Interviewer: What surface does the binder cover?

Designer: It lies across a sheet of strands on a CSD domain-containing protein from Companilactobacillus. Exposed phenylalanines form an aromatic patch there, bordered by charged side chains and loops.

Interviewer: The target sequence is: MFTGKIVRFNKQRGFGFINNGDSDIFFFADSILNREDFYIQEGLEADFEVAPGYKGPQAVNITIKESEAE

The starting binder, an antibody Fv, is: VH: EVQLVQSGAEVKKPGSSVKVSCKASGYSFSYSDFSWVRQAPGQGLEWMGVIILIIDDTNYAQKFQGRVTITADESTSTAYMELSSLRSEDTAVYYCARKNYSSSNYGTYWGQGTLVTVSS VL: NFMLTQPHSVSESPGKTVTISCTRSSGKFGSRSVQWYQQRPGSAPTTVIYEDNKRASGVPDRFSGSIDSSSNSASLTISGLKTEDEADYYCQSVDYDTDVTVFGGGTKLTVL

Predicted complex (target, then binder):
């Protein structure tokens, strides 16, 4: 389980990157479990898992964290 | 260490095409983006487009749409930019730039540039 | 898309501080979306600042980057100017929604 920040999101192509402190980790938008609850954009924090991908690691089982304004 | 080595200078006639190569060092070639940027003599940097290797897709600047093709060959770790229907105003130095996303070589790196001269 | 506007030239004396601005015409800068490149005559650009304010490897700490959201402007600040800092400087930003990249027009820094 990792926590990171979305640093790039392309809505039309359905992909993005989450930064975990050292690197950006690729994700497909479809890997966001609670996608329908948020407007997906850079700056959101998320919990995720890392899986191997053919071209490199991928973030999977992504859960966007609630905004800090509770 | 990340290195980007581009092909040599070219002299081209108007109406022809040019294809510039950009060889990247190291592993993780496909976990990166490759952009092409040109610079006409005495001018600033002009973005031409990008190939996003993770999804095998491209995005071109509107000015170059229809004349530019950006490709990559994973087996040789080489990105390419082809510009067709050349005109004298296409005379420029063409740069490749690579954004690496892996932690071992994270960052943006530039090739040395390739001068393309379009004249008779 | 948006434009990035930089002053055409700036000059300052050795040992002094210069700030080069980069103003975005519309919309706000995305988080970590701004890079600064240095280019000496006859050479390829090199990265000096990435992700708004992070120094690239080997870049002295007298180089710094910042964003001012009230003016919708990014800035490159070089303190303790040295003659070797004389170069062209370009800001660059990306629209992460579309992956379109924009460069500023470049600023010629002269160290008198």
């Amino acid at each position: 389980m990792f926590t990171g920040k979305i640093v790039r999101f392309n809505k039309q192509r359905g992909f993005g990157f989450i930064n975990n402190g050292d690197s950006d980790i690729f994700f497909f938008a479809d890997s966001i479990l609670n996608r329908e609850d948020f407007y997906i954009q850079e700056g959101l924090e998320a919990d995720f898992e890392v899986a191997p991908g053919y071209k490199g690691p991928q973030a999977v089982n992504i859960t966007i964290k609630e905004s800090e304004a509770e | 260490e990340v290195q980007l080595v581009q092909s040599g200078a070219e002299v081209k006639k108007p109406g022809s095409s040019v294809k510039v190569s950009c060889k990247a060092s190291g592993y993780s070639f496909s976990y990166s983006d490759f952009s092409w940027v040109r610079q006409a003599p005495g001018q600033g940097l002009e973005w031409m487009g990008v190939i996003i290797l993770i999804i095998d897709d491209t995005n071109y600047a509107q000015k170059f749409q229809g004349r530019v093709t950006i490709t990559a060959d994973e087996s040789t770790s080489t990105a390419y930019m082809e510009l067709s229907s050349l005109r004298s105003e296409d005379t420029a130095v063409y740069y490749c730039a690579r954004k690496n996303y892996s932690s071992s070589n994270y960052g943006t790196y530039w090739g040395q540039g390739t001068l393309v001269t379009v004249s008779s | 898309n948006f434009m990035l506007t930089q002053p055409h030239s700036v000059s300052e004396s050795p040992g002094k501080t210069v700030t080069i601005s980069c103003t975005r015409s519309s919309g706000k800068f995305g988080s970590r979306s701004v890079q600064w490149y240095q280019q000496r005559p006859g050479s390829a650009p090199t990265t000096v600042i990435y992700e708004d304010n992070k120094r690239a490897s080997g870049v002295p700490d007298r180089f710094s980057g910042s964003i001012d959201s009230s003016s919708n402007s990014a800035s490159l600040t070089i303190s303790g100017l040295k003659t070797e800092d004389e170069a062209d400087y370009y800001c660059q930003s990306v629209d992460y929604d579309t992956d379109v990249t924009v460069f500023g027009g470049g600023t010629k820094l002269t160290v008198l």

How should I read the results?

Designer: All structures and changes in binding are computed, not measured. Numbering runs sequentially along each chain, and binder residues are marked heavy or light. Each trial modifies the incumbent, the best design so far, and is compared with it.

Interviewer: Does light D99N disrupt association with the target?

Designer: Yes, the predicted disruption is severe. Light Asp99, in CDR-L3, forms a salt bridge with target Arg8 and a hydrogen bond with target Asn10. With asparagine, the binder cannot be placed reliably. The side chains are similar in size, so the lost charge is the likely cause.

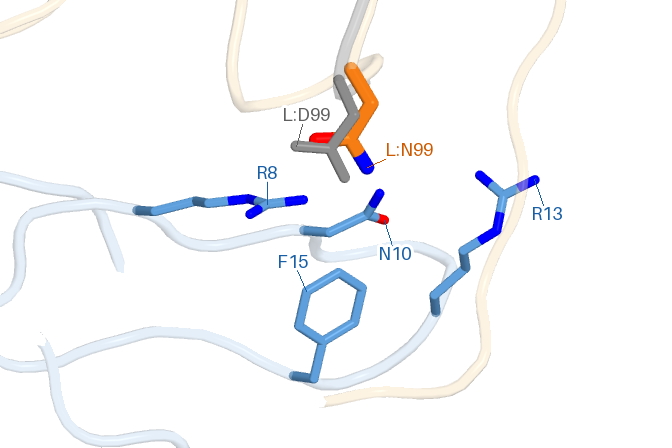
Light D99N overlaid on the incumbent's pose, with the old side chain gray, the new one orange, and target Arg8, Asn10, Arg13 and Phe15 blue. In every panel, a dashed line is a polar contact in that particular model; the text follows the consensus of the predictions, so the two can differ.

Interviewer: What do heavy Y31F and heavy I52L together do to complex formation?

Designer: It is predicted to be disfavoured. Heavy Tyr31, in CDR-H1, hydrogen-bonds to the backbone of target Asp24, Phe26 and Pro57 and rests against Phe26, Gly56 and Pro57. Phenylalanine, lacking the hydroxyl, keeps only target Gly56. Heavy Leu52 still meets target Phe15, but this pairing cannot apportion the loss.

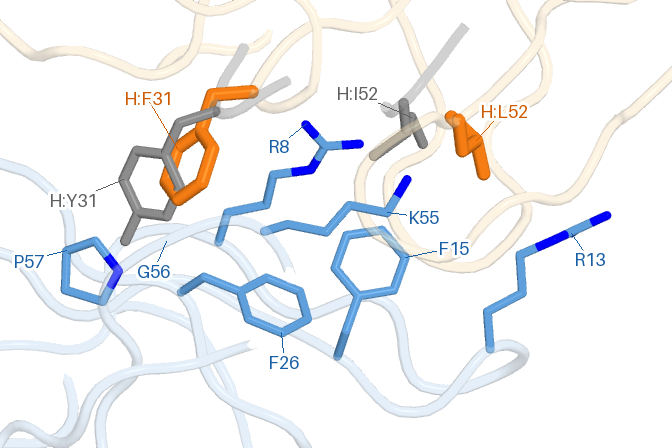
Heavy Y31F and I52L, with target residues including Phe15, Phe26, Gly56 and Pro57.

Interviewer: Where does heavy Y31S belong: stronger binder, weaker binder, or no change?

Designer: Weaker binder, by prediction. Serine has a hydroxyl but makes no lasting target contact, probably because it is too short to reach the backbone that tyrosine engages. Heavy Tyr101 also loses its packing against target Asp24, although light Ser31 gains a hydrogen bond to target Glu42.

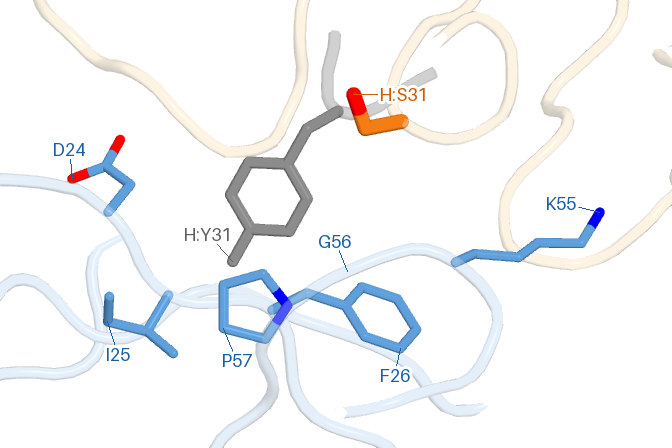
Heavy Y31S beside target Asp24 to Phe26 and Lys55 to Pro57.

Interviewer: Is binding lower or higher after heavy Y31L with light Y96F?

Designer: Lower, as modelled. Heavy Leu31 leans on target Lys55 and lacks the tyrosine's hydrogen bonds. Light Phe96 keeps target Arg8 and Glu42 but loses Val7. Hydrophobic bulk seems a poor replacement for heavy Tyr31, though either substitution could contribute.

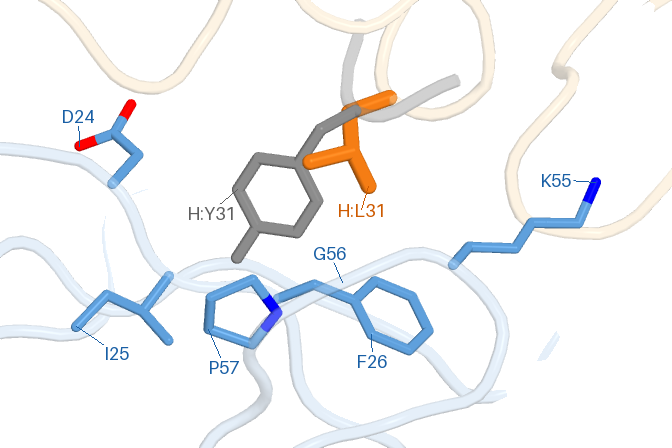
Heavy Y31L near target Asp24, Phe26, Lys55 and Pro57.

Interviewer: Is binding better after light D97S, or not?

Designer: Better, yes, in the prediction, and this becomes the incumbent. Both side chains at this CDR-L3 position only graze target Phe9, Asn10 and Lys11, so the contacts do not explain the gain.

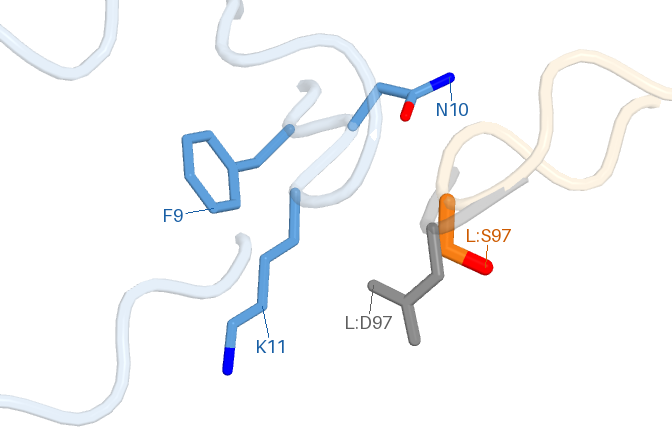
Light D97S beside target Phe9, Asn10 and Lys11.

Interviewer: Does light S97L disrupt association?

Designer: Yes, association is predicted to suffer, so light Ser97 stays. Leucine brushes target Phe9 and Asn10 and no longer reaches Lys11. A small polar residue may suit this edge, where a larger hydrophobic one finds little to settle against.

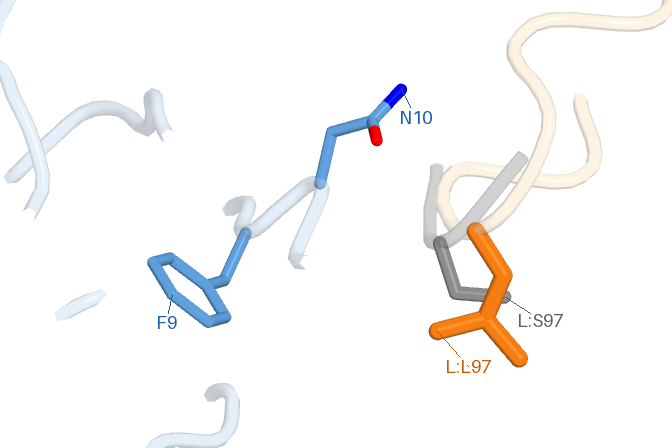
Light S97L next to target Phe9 and Asn10.

Interviewer: What is the outlook for complex formation with light T98N?

Designer: It is predicted to be essentially unaffected, and the incumbent stands. Light Thr98 skims target Asn10, while asparagine skims both Asn10 and Arg13. Neither polar side chain makes a firm contact.

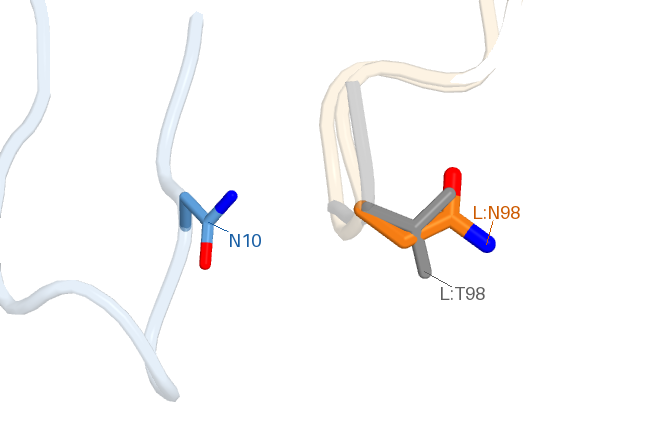
Light T98N next to target Asn10.

Interviewer: Is light D99G a stronger binder, a weaker one, or no change?

Designer: A far weaker binder, by prediction. Glycine removes the side chain that holds target Arg8 and Asn10, and no dependable bound arrangement emerges. It may also loosen the loop, but the missing carboxylate is the explanation it shares with asparagine.

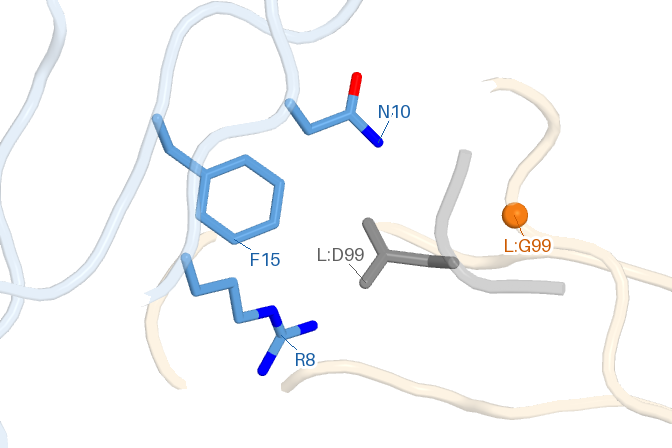
Light D99G overlaid on the incumbent's pose, with target Arg8, Asn10 and Phe15.

Interviewer: Does heavy Y101R make binding lower or higher?

Designer: Computed binding is lower. Heavy Tyr101, in CDR-H3, hydrogen-bonds to target Arg8 and lies against target Phe17. Arginine keeps that packing and gains a salt bridge and backbone hydrogen bond with target Asp24, but puts positive charge beside Arg8. Light Arg32 and heavy Tyr31 also lose their bonds to Asp24. Repulsion and displaced partners plausibly outweigh the loop's new contacts.

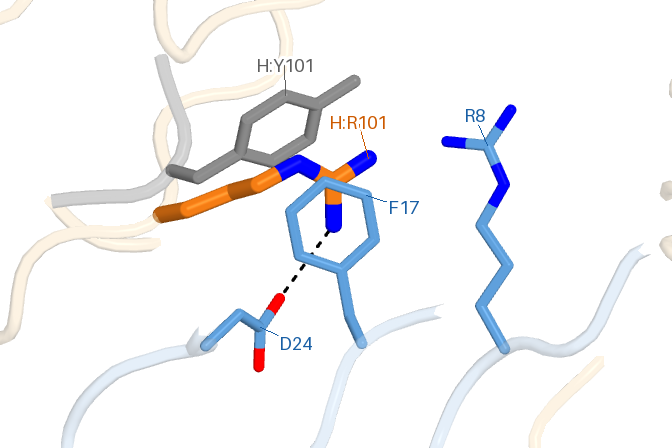
Heavy Y101R among target Arg8, Phe17 and Asp24.

Interviewer: Is binding better with heavy D57E and light Y96F?

Designer: No, it is expected to be worse. Heavy Glu57, in CDR-H2, keeps the salt bridge to target Arg13, and light Phe96 stays against target Arg8. However, heavy Ile55 loses contact with Arg13. The longer acid may shift that arginine, but neither substitution is isolated.

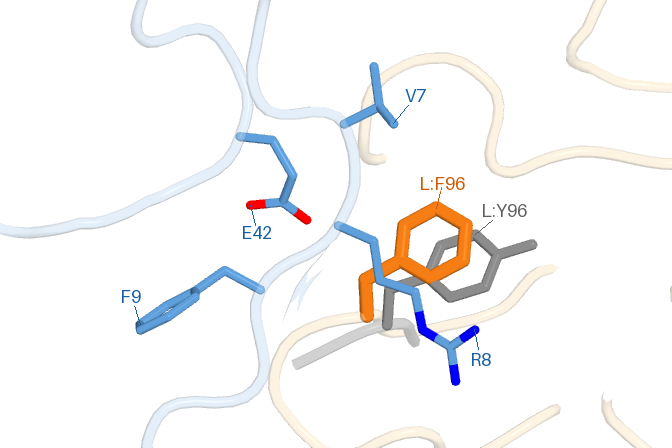
Light Y96F with target Val7, Arg8, Phe9 and Glu42.

Interviewer: Do light S31K and light Y96W disrupt association?

Designer: No, predicted association is about the same, and neither is kept. Light Lys31, in CDR-L1, retains the backbone hydrogen bond to target Glu42 but loses serine's side-chain bond. Light Trp96 rests on target Arg8 as tyrosine does. Both may be tolerated, or their effects may cancel.

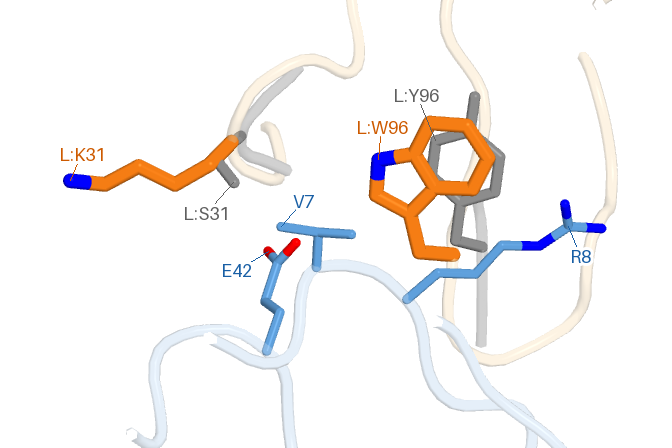
Light S31K and Y96W with target Val7, Arg8 and Glu42.

Interviewer: How does complex formation respond to light K28S with light T98I?

Designer: It is predicted to be favoured, and both join the incumbent. Light position 28 has no persistent target contact as lysine or serine, and light Ile98 grazes target Asn10 just as threonine does. The contacts reveal neither the reason nor which substitution matters.

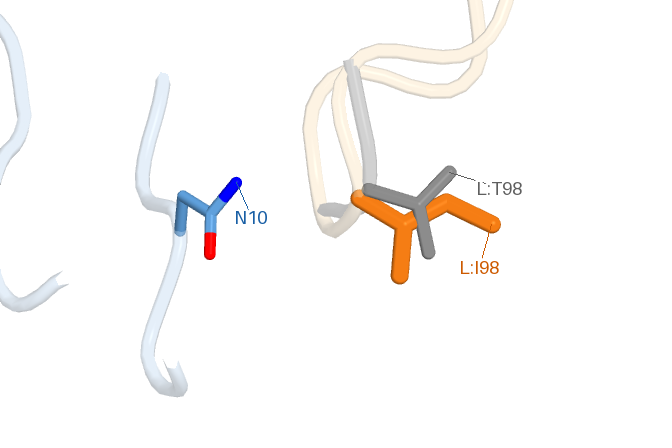
Light T98I beside target Asn10.

Interviewer: How would you sort heavy I52L alone: stronger, weaker, or no change?

Designer: Weaker, as computed. Both isomers touch target Phe15, but heavy Tyr31 loses its bond to the backbone of target Asp24, and light Glu51 comes near that same acidic residue. The different branching may subtly alter how the binder sits.

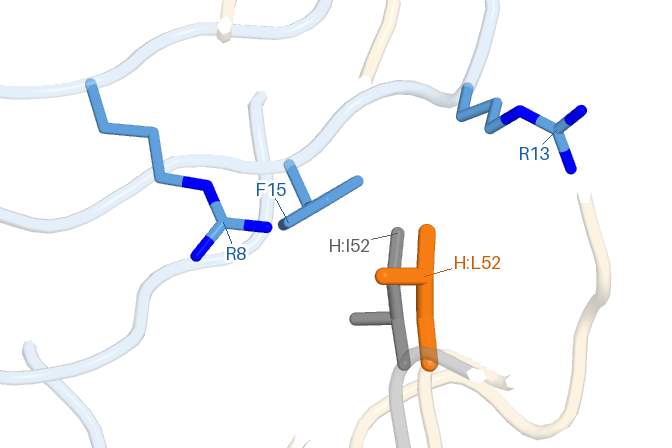
Heavy I52L near target Arg8, Arg13 and Phe15.

Interviewer: Is binding lower or higher with heavy Y31E and light I98L?

Designer: Lower, the prediction says. Heavy Glu31 merely brushes target Lys55 and Gly56, giving up tyrosine's backbone bonds and its packing against target Phe17, Phe26 and Pro57. Light Leu98 remains at the fringe of target Asn10. Losing tyrosine is the likelier cause, though the effects are not separated.

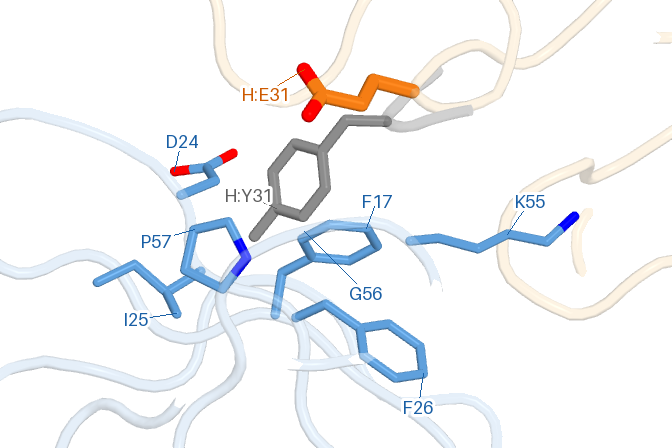
Heavy Y31E with target residues including Phe17, Phe26, Lys55 and Gly56.

Interviewer: Is binding better after heavy Y101H, or not?

Designer: Not better; it is modelled as roughly unchanged, so tyrosine stays. Histidine preserves the hydrogen bond to target Arg8 and the contact with target Phe17, although this position and heavy Tyr31 both lose bonds to the backbone of target Asp24. A polar aromatic ring appears sufficient here.

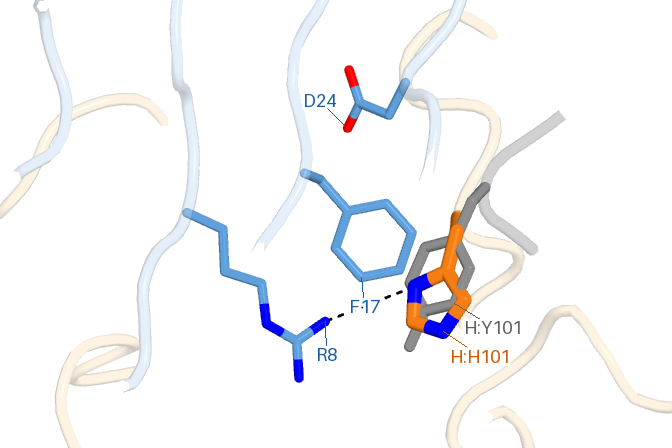
Heavy Y101H among target Arg8, Phe17 and Asp24.

Interviewer: Do heavy I54V and heavy T108Q disrupt association?

Designer: No, association is predicted to be promoted, and both are carried forward. Heavy Ile54, in CDR-H2, meets target Phe26 and Lys55, whereas valine meets Phe17 and Phe26. Heavy position 108 has no stable target contact either way. The smaller side chain may fit the aromatic patch better, even with light Glu51 now near target Asp24, but the credit belongs to the pair.

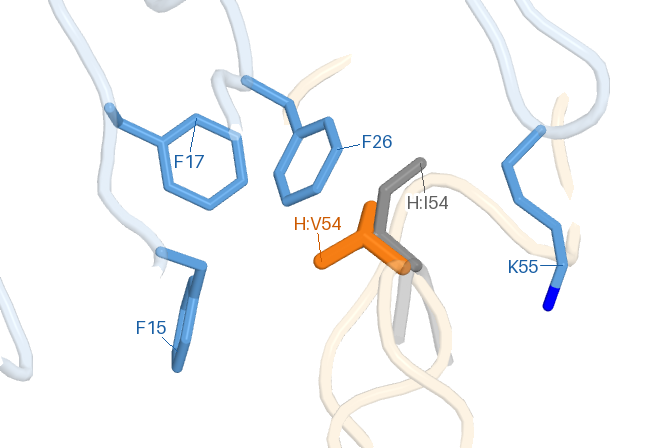
Heavy I54V with target Phe15, Phe17, Phe26 and Lys55.

Interviewer: What do you expect for complex formation with heavy S30E and heavy D57W?

Designer: It is predicted to be disfavoured. Heavy Glu30 touches target Lys55 as serine does, without adding a salt bridge. Heavy Trp57 trades the salt bridge with target Arg13 for packing. Heavy Ile55 and Thr58 lose their contacts with that arginine, and heavy Val54 loses target Phe17. Disturbance around Arg13 is a plausible cause, though both substitutions may contribute.

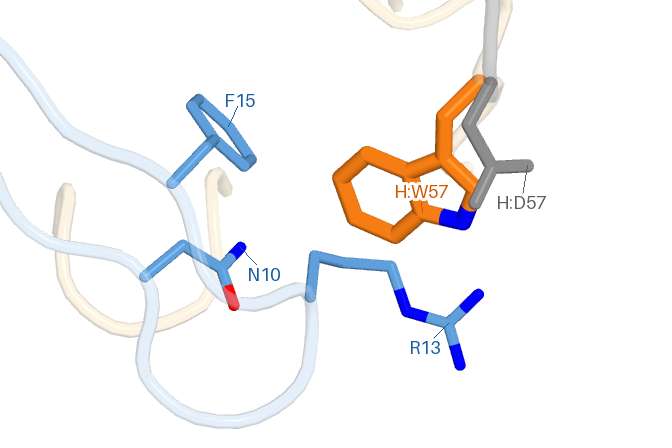
Heavy D57W near target Asn10, Arg13 and Phe15.

Interviewer: Which design comes out best overall?

Designer: The one carrying heavy I54V and T108Q with light K28S, D97S and T98I. It is predicted to bind far better than the start, with a confidently modelled interface. Its sequence is: VH: EVQLVQSGAEVKKPGSSVKVSCKASGYSFSYSDFSWVRQAPGQGLEWMGVIILVIDDTNYAQKFQGRVTITADESTSTAYMELSSLRSEDTAVYYCARKNYSSSNYGQYWGQGTLVTVSS VL: NFMLTQPHSVSESPGKTVTISCTRSSGSFGSRSVQWYQQRPGSAPTTVIYEDNKRASGVPDRFSGSIDSSSNSASLTISGLKTEDEADYYCQSVDYSIDVTVFGGGTKLTVL

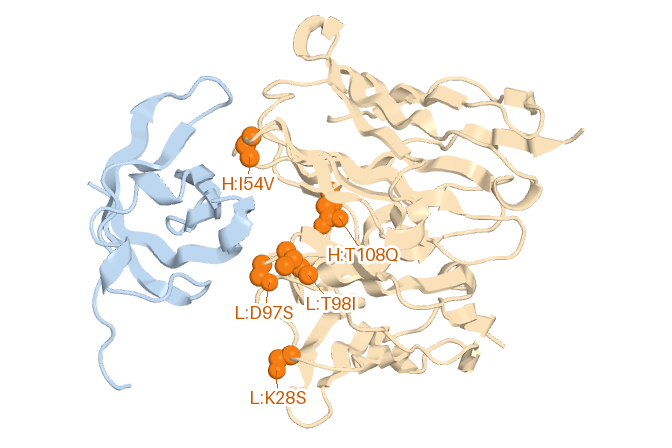
The whole final complex, with the target pale blue, the binder pale orange, and side chains that differ from the start as orange spheres.

Interviewer: So what does this target want from a binder?

Designer: The predictions favour aspartate at light 99, facing target Arg8 and Asn10, and tyrosine at heavy 31, whose ring and hydroxyl reach the target backbone around Phe26 and Pro57. Over the target's phenylalanines, they favour beta-branched hydrophobic residues: heavy Ile52 and, alongside heavy Gln108, heavy Val54. Heavy 101 accepts tyrosine or histidine.

The best design also retains heavy Asp33, Asp56 and Asp57 opposite target Arg8, Lys55 and Arg13 respectively, though none is tested alone. At the margins, the predictions favour serine at light 97 and the combination of light Ser28 and Ile98.

They argue against removing the charge at light 99, replacing heavy Tyr31, putting leucine at heavy 52 or light 97, and bringing an arginine up against target Arg8.